Target, a bacterial mRNA interferase: MPLEISKFSIFIADLGETLGTEPGKIRPVVVIQTDLLNDAHPSTIVCPLTTNILPKGQPIRVRVSPSRSSGLRQDSEVMVDQIRTIDNRRFLRRIGRLTRGQKERLARAVHLLVCE

Starting antibody Fv: VH: EVQLQQSGPELVQPGASVKISCKTSGYSYNLREIHWVKQSHGKSLEWIGGININNGETSYKQSFKDKATLTVDKSSSTAYMELNSLTSEDSAVYYCATSDFEYWGQGTLVTVSA VL: DILLTQSPAILSVSPGERVSFSCRASQSVDQYLHWFQQRINGSPRLLIEYASISLSGIPSRFSGSGSGTDFTLTINSVESEDIADYYCQQTKSKPLTFGSGTKLEIK

Co-folded model of the target and the binder:
Amino acid sequence: MPLEISKFSIFIADLGETLGTEPGKIRPVVVIQTDLLNDAHPSTIVCPLTTNILPKGQPIRVRVSPSRSSGLRQDSEVMVDQIRTIDNRRFLRRIGRLTRGQKERLARAVHLLVCE
Amino acid sequence: EVQLQQSGPELVQPGASVKISCKTSGYSYNLREIHWVKQSHGKSLEWIGGININNGETSYKQSFKDKATLTVDKSSSTAYMELNSLTSEDSAVYYCATSDFEYWGQGTLVTVSA
Amino acid sequence: DILLTQSPAILSVSPGERVSFSCRASQSVDQYLHWFQQRINGSPRLLIEYASISLSGIPSRFSGSGSGTDFTLTINSVESEDIADYYCQQTKSKPLTFGSGTKLEIK
């Protein structure tokens, strides 16, 4: 069965080579694409996660703690300013999803960055 | 969580065939293929091949193309590996594993005796 | 075929010591390198996937590092339950291949 892609799920994905300030490598990403497109569209909009935690108050970073629900083993931040589309073949495995509070913070961060 | 349950040990004569089963139960978002792995006594693990559980497409290590046949029965959630023309070199433990190798069967011992 | 060379063949350490397992690939596998533990009479158990990502339920004393051709599995403080064989595996290209293994012994 193909991987089921849904909004706010966290996957391990192969982002390819690191280029300049763009994160690459195999790392966690969170899906931010609407479920209206998921599973029908051959590519998916994501934000990568990093364990390089920035000093407090960064409006374009969303903290995601290690937990059973997130599937993460280390404190991480969603890099909203690194939003991108990836081919669905880059998804390797699903590891979890965001909590309700994290979804709300991520939605606000994306709105701030992209819509205001 | 996924469990893979393999059929029991086989004691067979040279030249015979054996068919090993691997029944999957439980749920995983990541389950797409079943892989088969050989481990001879005191030796490392050797990948035999894999089968897509949805469409039945197979891939084989070249040395096993004429030895092993992989099939799947979707209605019973069971994958099969048939080994033909058995020789003593086929005596080993055979494992099935999920596509990400996160879950493994318990192994099936095949002993080919003269 | 991509050859994975594991060294040493046997590691013998005392409880509480730090130990490292080496895996070298004959060509780059990027990060498509995984580590397995196999206890006597047991099935292989996935510890680390994609070089450095630990599976849920794996003790934090296990970690992995490396990329390309050189990879390391580390146990920061060995416990007696860690007595096992350890294998690396690459999934970059078919045929999928495993290393020859390193046996961990506890003195």
């Amino acid at each position: 069965m193909p991987l089921e892609i849904s909004k706010f799920s966290i996957f391990i994905a192969d982002l390819g080579e690191t280029l300049g300030t763009e994160p690459g490598k195999i790392r966690p990403v969170v899906v931010i694409q609407t479920d209206l497109l998921n599973d029908a569209h051959p590519s998916t909009i994501v934000c990568p996660l990093t364990t390089n935690i920035l000093p407090k108050g960064q409006p374009i970073r969303v903290r995601v703690s290690p937990s059973r629900s997130s599937g993460l083993r280390q404190d991480s931040e969603v890099m909203v300013d690194q939003i991108r589309t990836i081919d669905n073949r880059r998804f390797l495995r699903r590891i979890g999803r965001l909590t309700r509070g994290q979804k709300e913070r991520l939605a606000r961060a994306v709105h701030l960055l992209v819509c205001e | 969580e996924v469990q893979l349950q393999q059929s029991g040990p086989e004691l067979v004569q040279p030249g015979a065939s054996v068919k090993i089963s691997c029944k999957t139960s439980g749920y995983s978002y990541n389950l797409r293929e079943i892989h088969w792995v050989k481990q001879s006594h005191g030796k490392s693990l050797e990948w035999i091949g894999g089968i897509n559980i949805n469409n039945g497409e197979t891939s084989y290590k070249q040395s096993f193309k004429d030895k092993a046949t992989l099939t799947v029965d979707k209605s019973s959630s069971t994958a099969y590996m048939e080994l033909n023309s058995l020789t003593s070199e086929d005596s080993a433990v055979y494992y099935c594993a999920t596509s990400d190798f996160e879950y493994w069967g318990q192994g099936t011992l095949v002993t080919v005796s003269a | 075929d991509i050859l994975l060379t594991q060294s040493p063949a046997i590691l013998s350490v005392s409880p509480g010591e730090r130990v490292s397992f080496s895996c070298r690939a004959s060509q780059s596998v990027d990060q498509y390198l995984h580590w397995f533990q196999q206890r006597i009479n047991g099935s292989p158990r996935l510890l680390i996937e994609y070089a450095s990502i630990s599976l849920s339920g794996i003790p934090s004393r296990f970690s992995g590092s490396g990329s390309g051709t050189d990879f390391t599995l580390t146990i920061n403080s060995v416990e007696s339950e860690d007595i096992a064989d350890y294998y690396c595996q690459q999934t970059k290209s078919k045929p999928l291949t495993f290393g020859s293994g390193t046996k961990l012994e506890i003195k």

Residues are numbered sequentially along each chain. Binder residues carry a VH or VL label, and unlabelled ones belong to the target. All structures and outcomes here were computed, so they are predictions that await experimental testing.

The site centered on strand residues Ile12, Asp14, Ile26, Leu92, Arg93 and Arg94. On one side, VH CDR-H1 reached the target's N-terminus, Met1 to Leu3. On another, VL CDR-L2 met Arg73 in a loop.

## VH Glu102Asp

The first variant, VH Glu102Asp, was predicted to bind more tightly than the starting design. This CDR-H3 residue formed a salt bridge with Arg93 both before and after the edit. Aspartate carries the same charge on a shorter, less flexible side chain, which may have suited the spacing, though the contacts alone did not explain the gain. The variant became the running best.

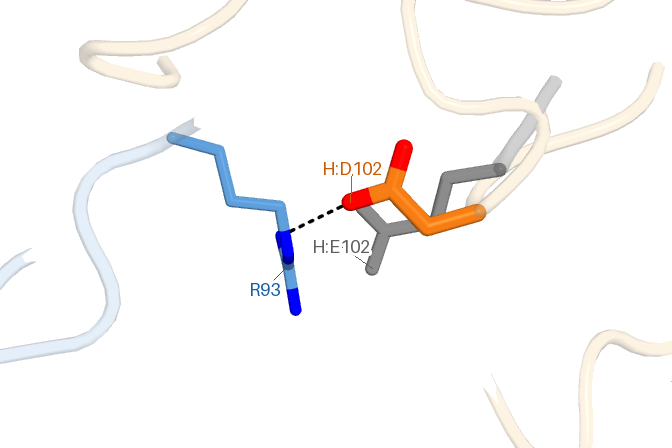
VH Glu102Asp beside Arg93, with the old side chain in gray, the new one in orange and target residues in blue. These views use one predicted model apiece and draw its polar contacts as dashes; the text goes by what most predictions agree on, which may be fewer bonds.

## VL Tyr50Ser and Leu55His

Combining VL Tyr50Ser and VL Leu55His made the modelled interaction much weaker, leaving no reliable pose. In CDR-L2, VL Tyr50 had rested against Ile12, Ile26 and Leu92, while VL Leu55 only grazed Arg73 and Arg93. Serine is probably too small to cover that hydrophobic patch, but the paired edits could not be judged separately.

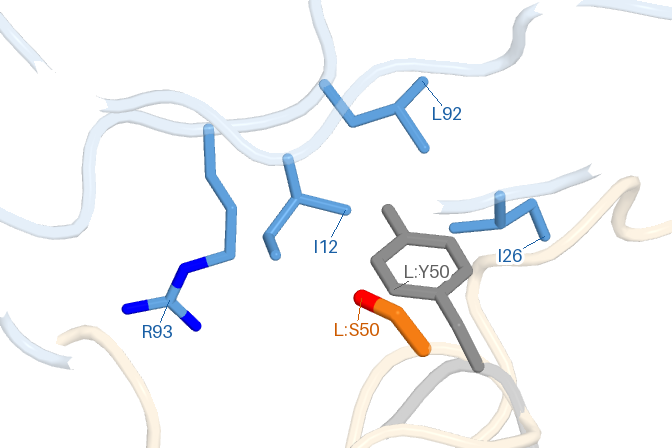
VL Tyr50Ser with Ile12, Ile26, Leu92 and Arg93.

## VH Arg32Lys and VL Leu55Gln

With VH Arg32Lys and VL Leu55Gln, the Fv was predicted to bind more weakly. VH Arg32, in CDR-H1, had packed against Leu3, whereas lysine merely brushed Met1. VL Gln55 kept leucine's faint contact with Arg73 and Arg93. The lost Leu3 packing was a plausible cause, although either edit could have contributed.

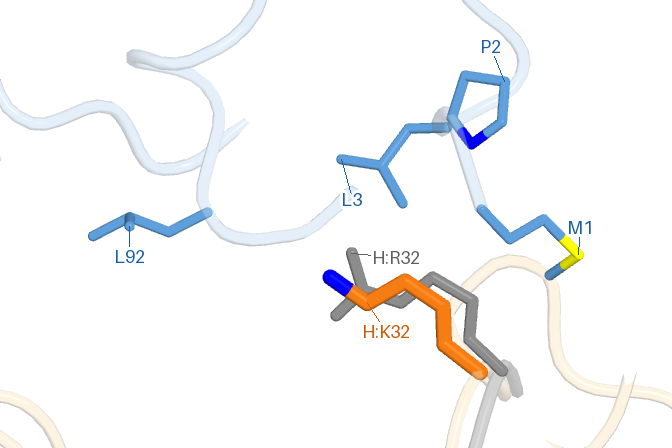
VH Arg32Lys with Met1, Pro2, Leu3 and Leu92.

## VH Arg32Phe

On its own, VH Arg32Phe greatly weakened the modelled interaction. Arginine's contact with Leu3 gave way to a complex that could not be placed with confidence. A leucine neighbor might seem to invite a hydrophobic partner, but a rigid ring may lack arginine's flexible reach and cannot supply its polar tip.

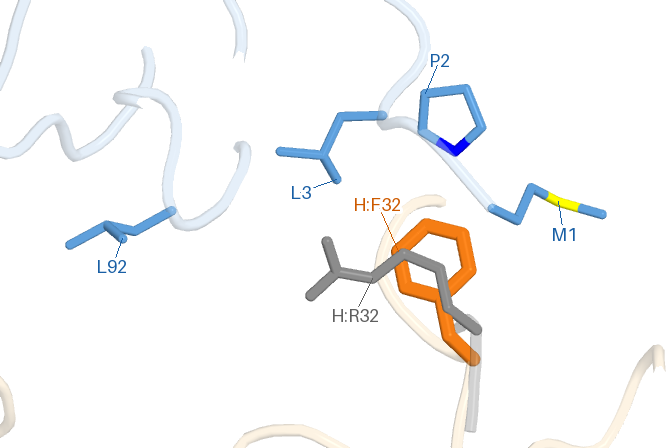
VH Arg32Phe near Met1, Pro2, Leu3 and Leu92.

## VH Arg32Leu

The VH Arg32Leu variant was predicted to bind far more weakly. Again, no dependable pose emerged to replace the one with arginine against Leu3. Since aliphatic and aromatic side chains both fared poorly, hydrophobicity alone seemed insufficient here.

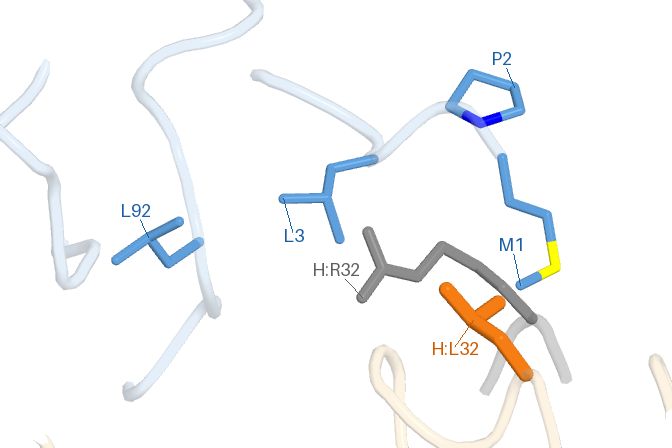
VH Arg32Leu alongside Met1, Pro2, Leu3 and Leu92.

## VL Tyr50Lys

After VL Tyr50Lys, the modelled interaction was much weaker and the docking uncertain. This time the tyrosine was changed alone, showing that its position mattered. Lysine offers no flat face to Ile12, Ile26 and Leu92, and it would probably bring a positive charge onto a nonpolar surface close to Arg93.

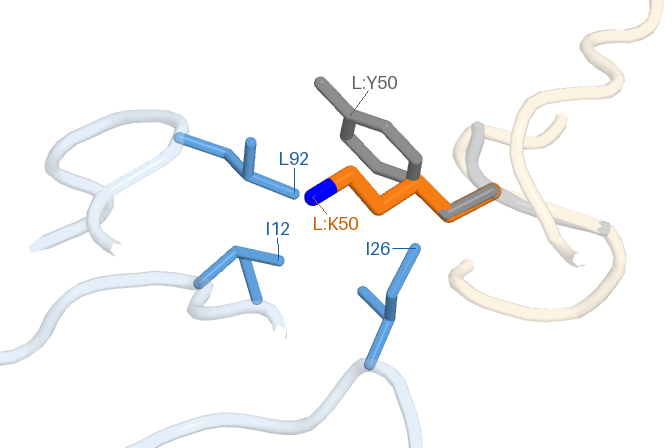
VL Tyr50Lys, laid onto the earlier design's pose, with Ile12, Ile26 and Leu92.

## VH Asp102Tyr and VL Ser56Asp

Together, VH Asp102Tyr and VL Ser56Asp gave weaker predicted binding. VH Asp102 had formed a salt bridge with Arg93, and VL Ser56, in CDR-L2, had lightly touched Arg73. Neither replacement held a steady contact with the target. Losing the charge pair likely hurt, and the new aspartate found no partner despite the nearby arginine.

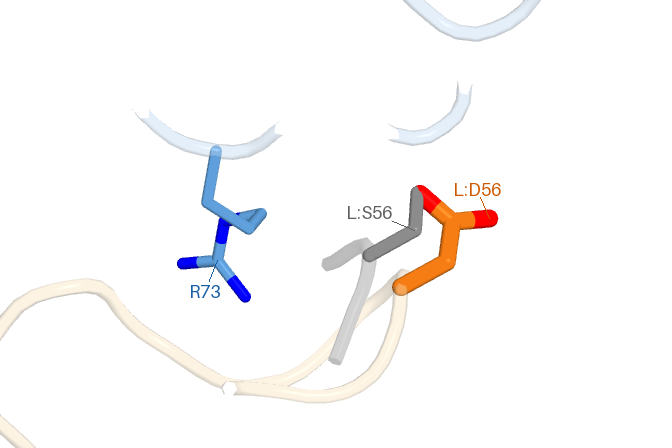
VL Ser56Asp near Arg73.

## VL Tyr32Pro

VL Tyr32Pro sharply weakened the modelled interaction, and no convincing pose remained. This CDR-L1 tyrosine had done double duty, hydrogen bonding to Asp14 while packing against Ile26 and Leu92. Proline has neither the hydroxyl nor the reach, and it may also have distorted the loop.

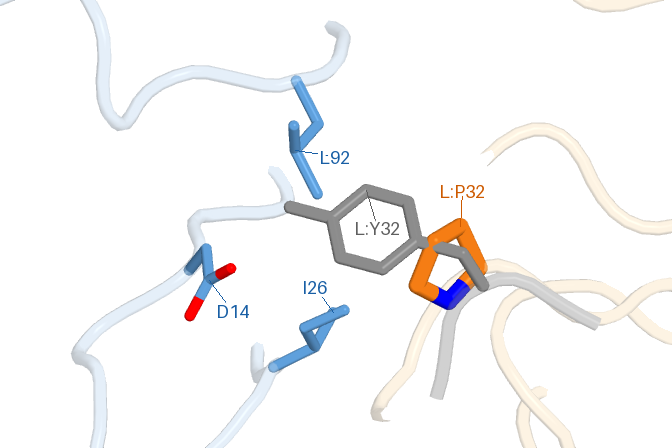
VL Tyr32Pro, superposed on the earlier design's pose, with Asp14, Ile26 and Leu92.

## VL Leu55Ile

With VL Leu55Ile, predicted binding was essentially unchanged. Leucine had skimmed Arg73 and Arg93, while isoleucine hydrogen bonded to Arg73 through its backbone. That bond brought no clear benefit, and the position appeared to tolerate either similar side chain. The running best kept leucine.

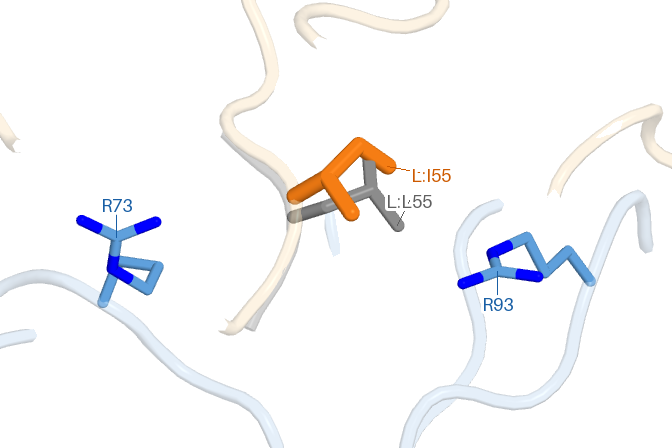
VL Leu55Ile with Arg73 and Arg93.

## VH Asp102Ser and VL Glu49Tyr

The variant carrying VH Asp102Ser and VL Glu49Tyr was predicted to bind much more weakly, with no trustworthy pose. VH Asp102 and the framework residue VL Glu49 had each formed a salt bridge with Arg93. Neutralizing both probably left that arginine poorly compensated, though tyrosine's bulk could also have interfered.

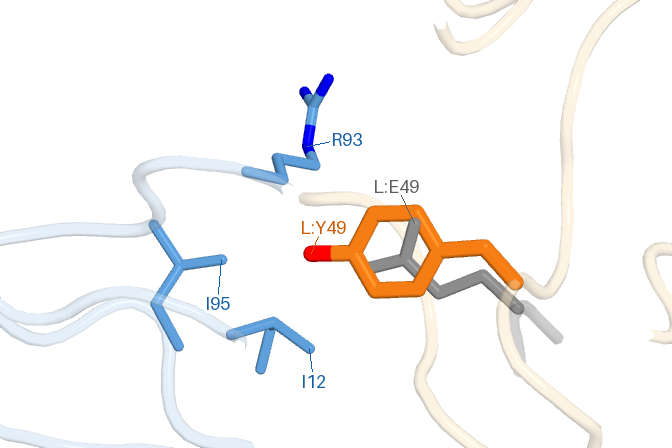
VL Glu49Tyr with Ile12, Arg93 and Ile95.

## VH Arg32Asn

The modelled interaction got weaker with VH Arg32Asn. The short asparagine lost the Leu3 packing and made no lasting target contact. A new salt bridge between VH Asp100 and Arg93 did not make up the difference. Taken together, the edits here suggested that arginine's length and polar end both helped, since the nonpolar replacements fared worst.

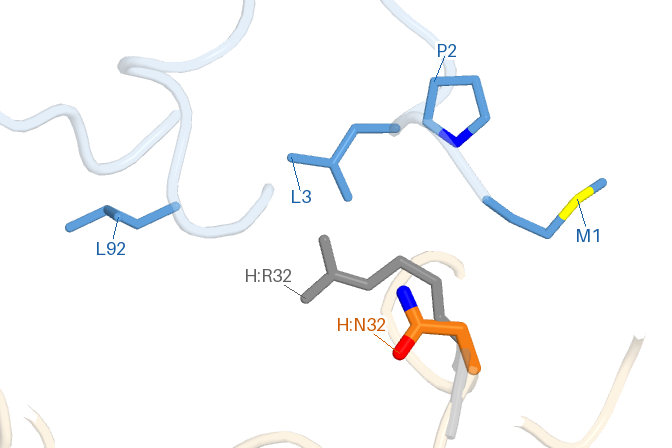
VH Arg32Asn with Met1, Pro2, Leu3 and Leu92.

## VL Tyr32Trp

VL Tyr32Trp led to far weaker predicted binding and an unresolved pose. Tryptophan is still aromatic, but it is bulkier and puts its hydrogen bond donor elsewhere. With proline also disfavored, the likely requirement was tyrosine's particular shape, which placed a ring on Ile26 and Leu92 and a hydroxyl at Asp14.

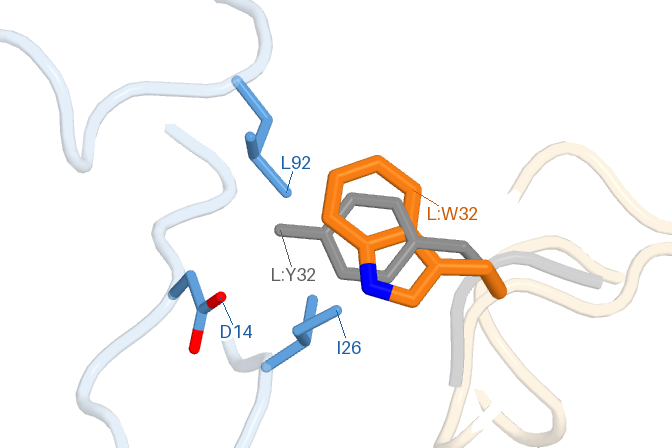
VL Tyr32Trp beside Asp14, Ile26 and Leu92.

## VL Ser54Gly

The VL Ser54Gly variant was predicted to bind more tightly. Serine had packed against Arg73, which glycine only brushed, but contacts appeared elsewhere. VL Glu49 packed against Ile12, VL Ser56 met Gly71, and the backbone of VL Pro59 hydrogen bonded to Arg73. Glycine's small size and backbone freedom may have let CDR-L2 settle against the target. The edit joined VH Glu102Asp in the running best.

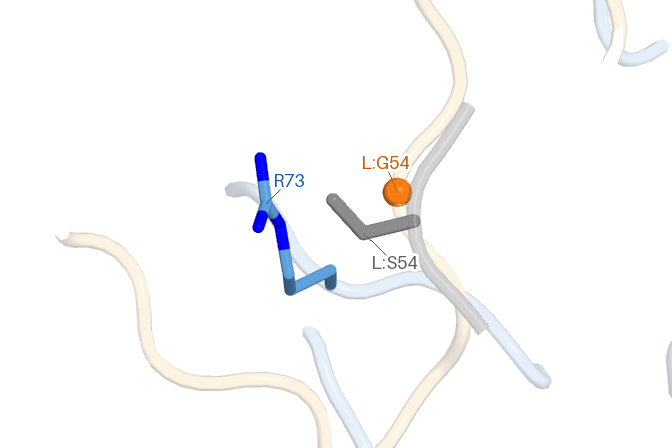
VL Ser54Gly next to Arg73.

## VL Glu49Ser and Tyr50Asn

Pairing VL Glu49Ser with VL Tyr50Asn left the modelled interaction much weaker and its geometry in doubt. The glutamate had packed against Ile12 and paired with Arg93, and the tyrosine had covered Ile12, Ile26 and Leu92. Small neutral side chains could presumably fill neither role, though their separate costs remained unknown.

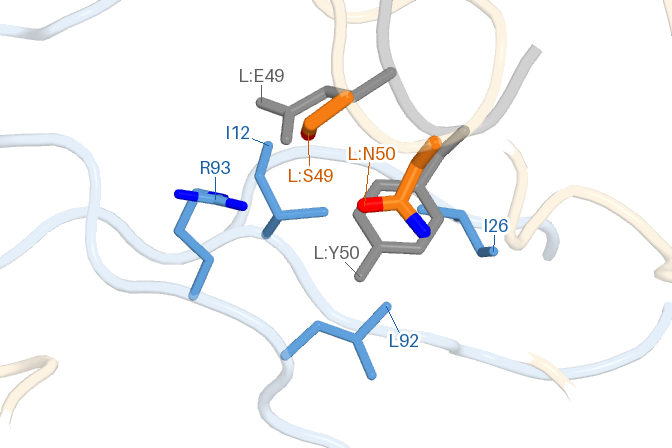
VL Tyr50Asn and VL Glu49Ser with Ile12, Ile26, Leu92 and Arg93.

## VH Tyr29Ser and VL Ser56Trp

With VH Tyr29Ser and VL Ser56Trp, the modelled interaction got stronger. In CDR-H1, tyrosine's packing against Arg94 dwindled to serine's light touch on Leu3 and Arg94. Meanwhile, where VL Ser56 had met only Gly71, tryptophan spread across Pro66, Ser67, Arg68 and Gly71 and made a backbone-to-backbone hydrogen bond with Gly71. VL Leu55 also gained packing against Ile95. The broad indole ring plausibly suited this loop, but the gain belonged to the pair, and both edits entered the running best.

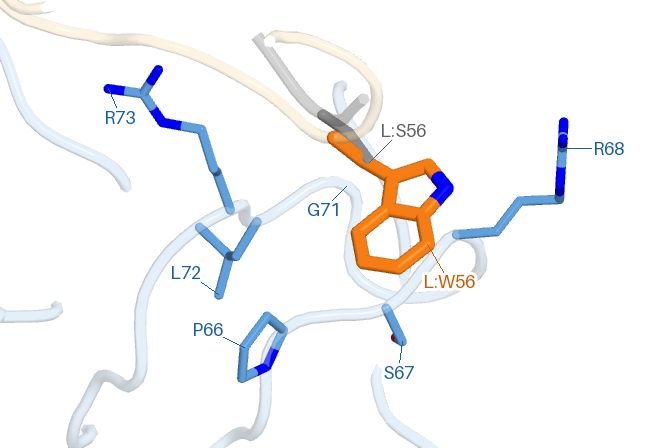
VL Ser56Trp with Pro66, Ser67, Arg68, Gly71, Leu72 and Arg73.

## VL Trp56Asn

The VL Trp56Asn variant was predicted to bind more weakly. Asparagine hydrogen bonded to the backbone of Ser67 and Leu72 and still touched Gly71, but the packing along Pro66 to Arg68 disappeared, as did the contact between VL Leu55 and Ile95. This single edit supported a role for tryptophan, whose broad surface seemed worth more than the new hydrogen bonds.

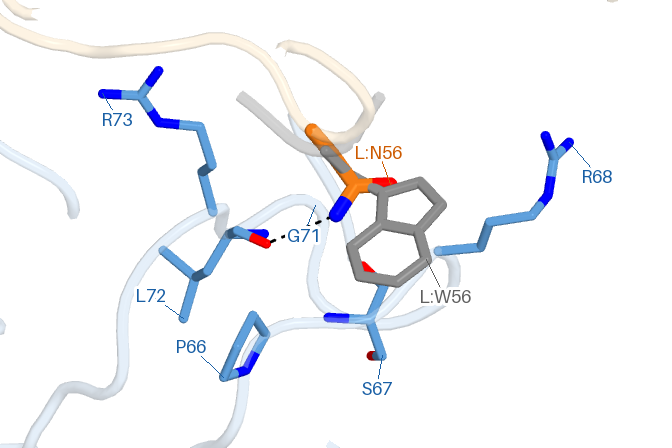
VL Trp56Asn with Pro66, Ser67, Arg68, Gly71, Leu72 and Arg73.

## The overall best design

The best design carried VH Tyr29Ser, VH Glu102Asp, VL Ser54Gly and VL Ser56Trp. It had a confidently modelled interface and was predicted to bind far more tightly than the starting Fv.

Final sequence: VH: EVQLQQSGPELVQPGASVKISCKTSGYSSNLREIHWVKQSHGKSLEWIGGININNGETSYKQSFKDKATLTVDKSSSTAYMELNSLTSEDSAVYYCATSDFDYWGQGTLVTVSA VL: DILLTQSPAILSVSPGERVSFSCRASQSVDQYLHWFQQRINGSPRLLIEYASIGLWGIPSRFSGSGSGTDFTLTINSVESEDIADYYCQQTKSKPLTFGSGTKLEIK

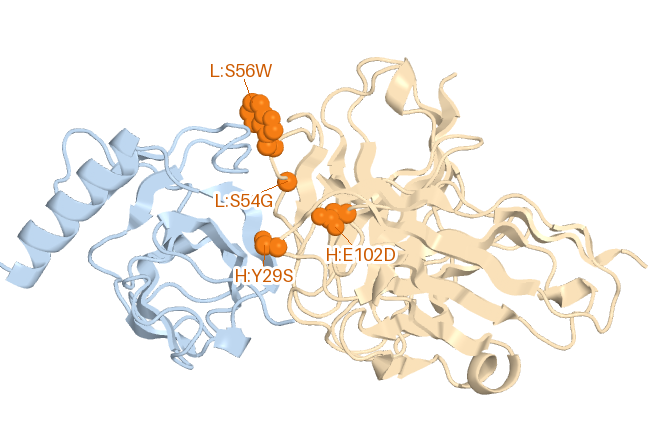
The final complex, with the target in pale blue, the binder in pale orange and side chains that differ from the start as orange spheres.

## What this target wants from a binder

The predictions favor tyrosines at VL 32 and VL 50 to cover the Ile12, Ile26 and Leu92 patch, with VL Tyr32 also hydrogen bonding to Asp14. Around Arg93, they favor acidic residues: aspartate at VH 102 and glutamate at VL 49, although the latter was only changed alongside other edits. At VH 32, facing Leu3, they favor arginine.

Along the loop from Pro66 to Arg73, the preferred arrangement is a flexible glycine at VL 54, leucine at VL 55 (isoleucine was comparable in an earlier design) and a broad tryptophan at VL 56.

The predictions argue against replacing either tyrosine, even with tryptophan at VL 32, and against removing the negative charges around Arg93. They also disfavor a short or hydrophobic residue at VH 32, and trading the ring at VL 56 for a small polar side chain.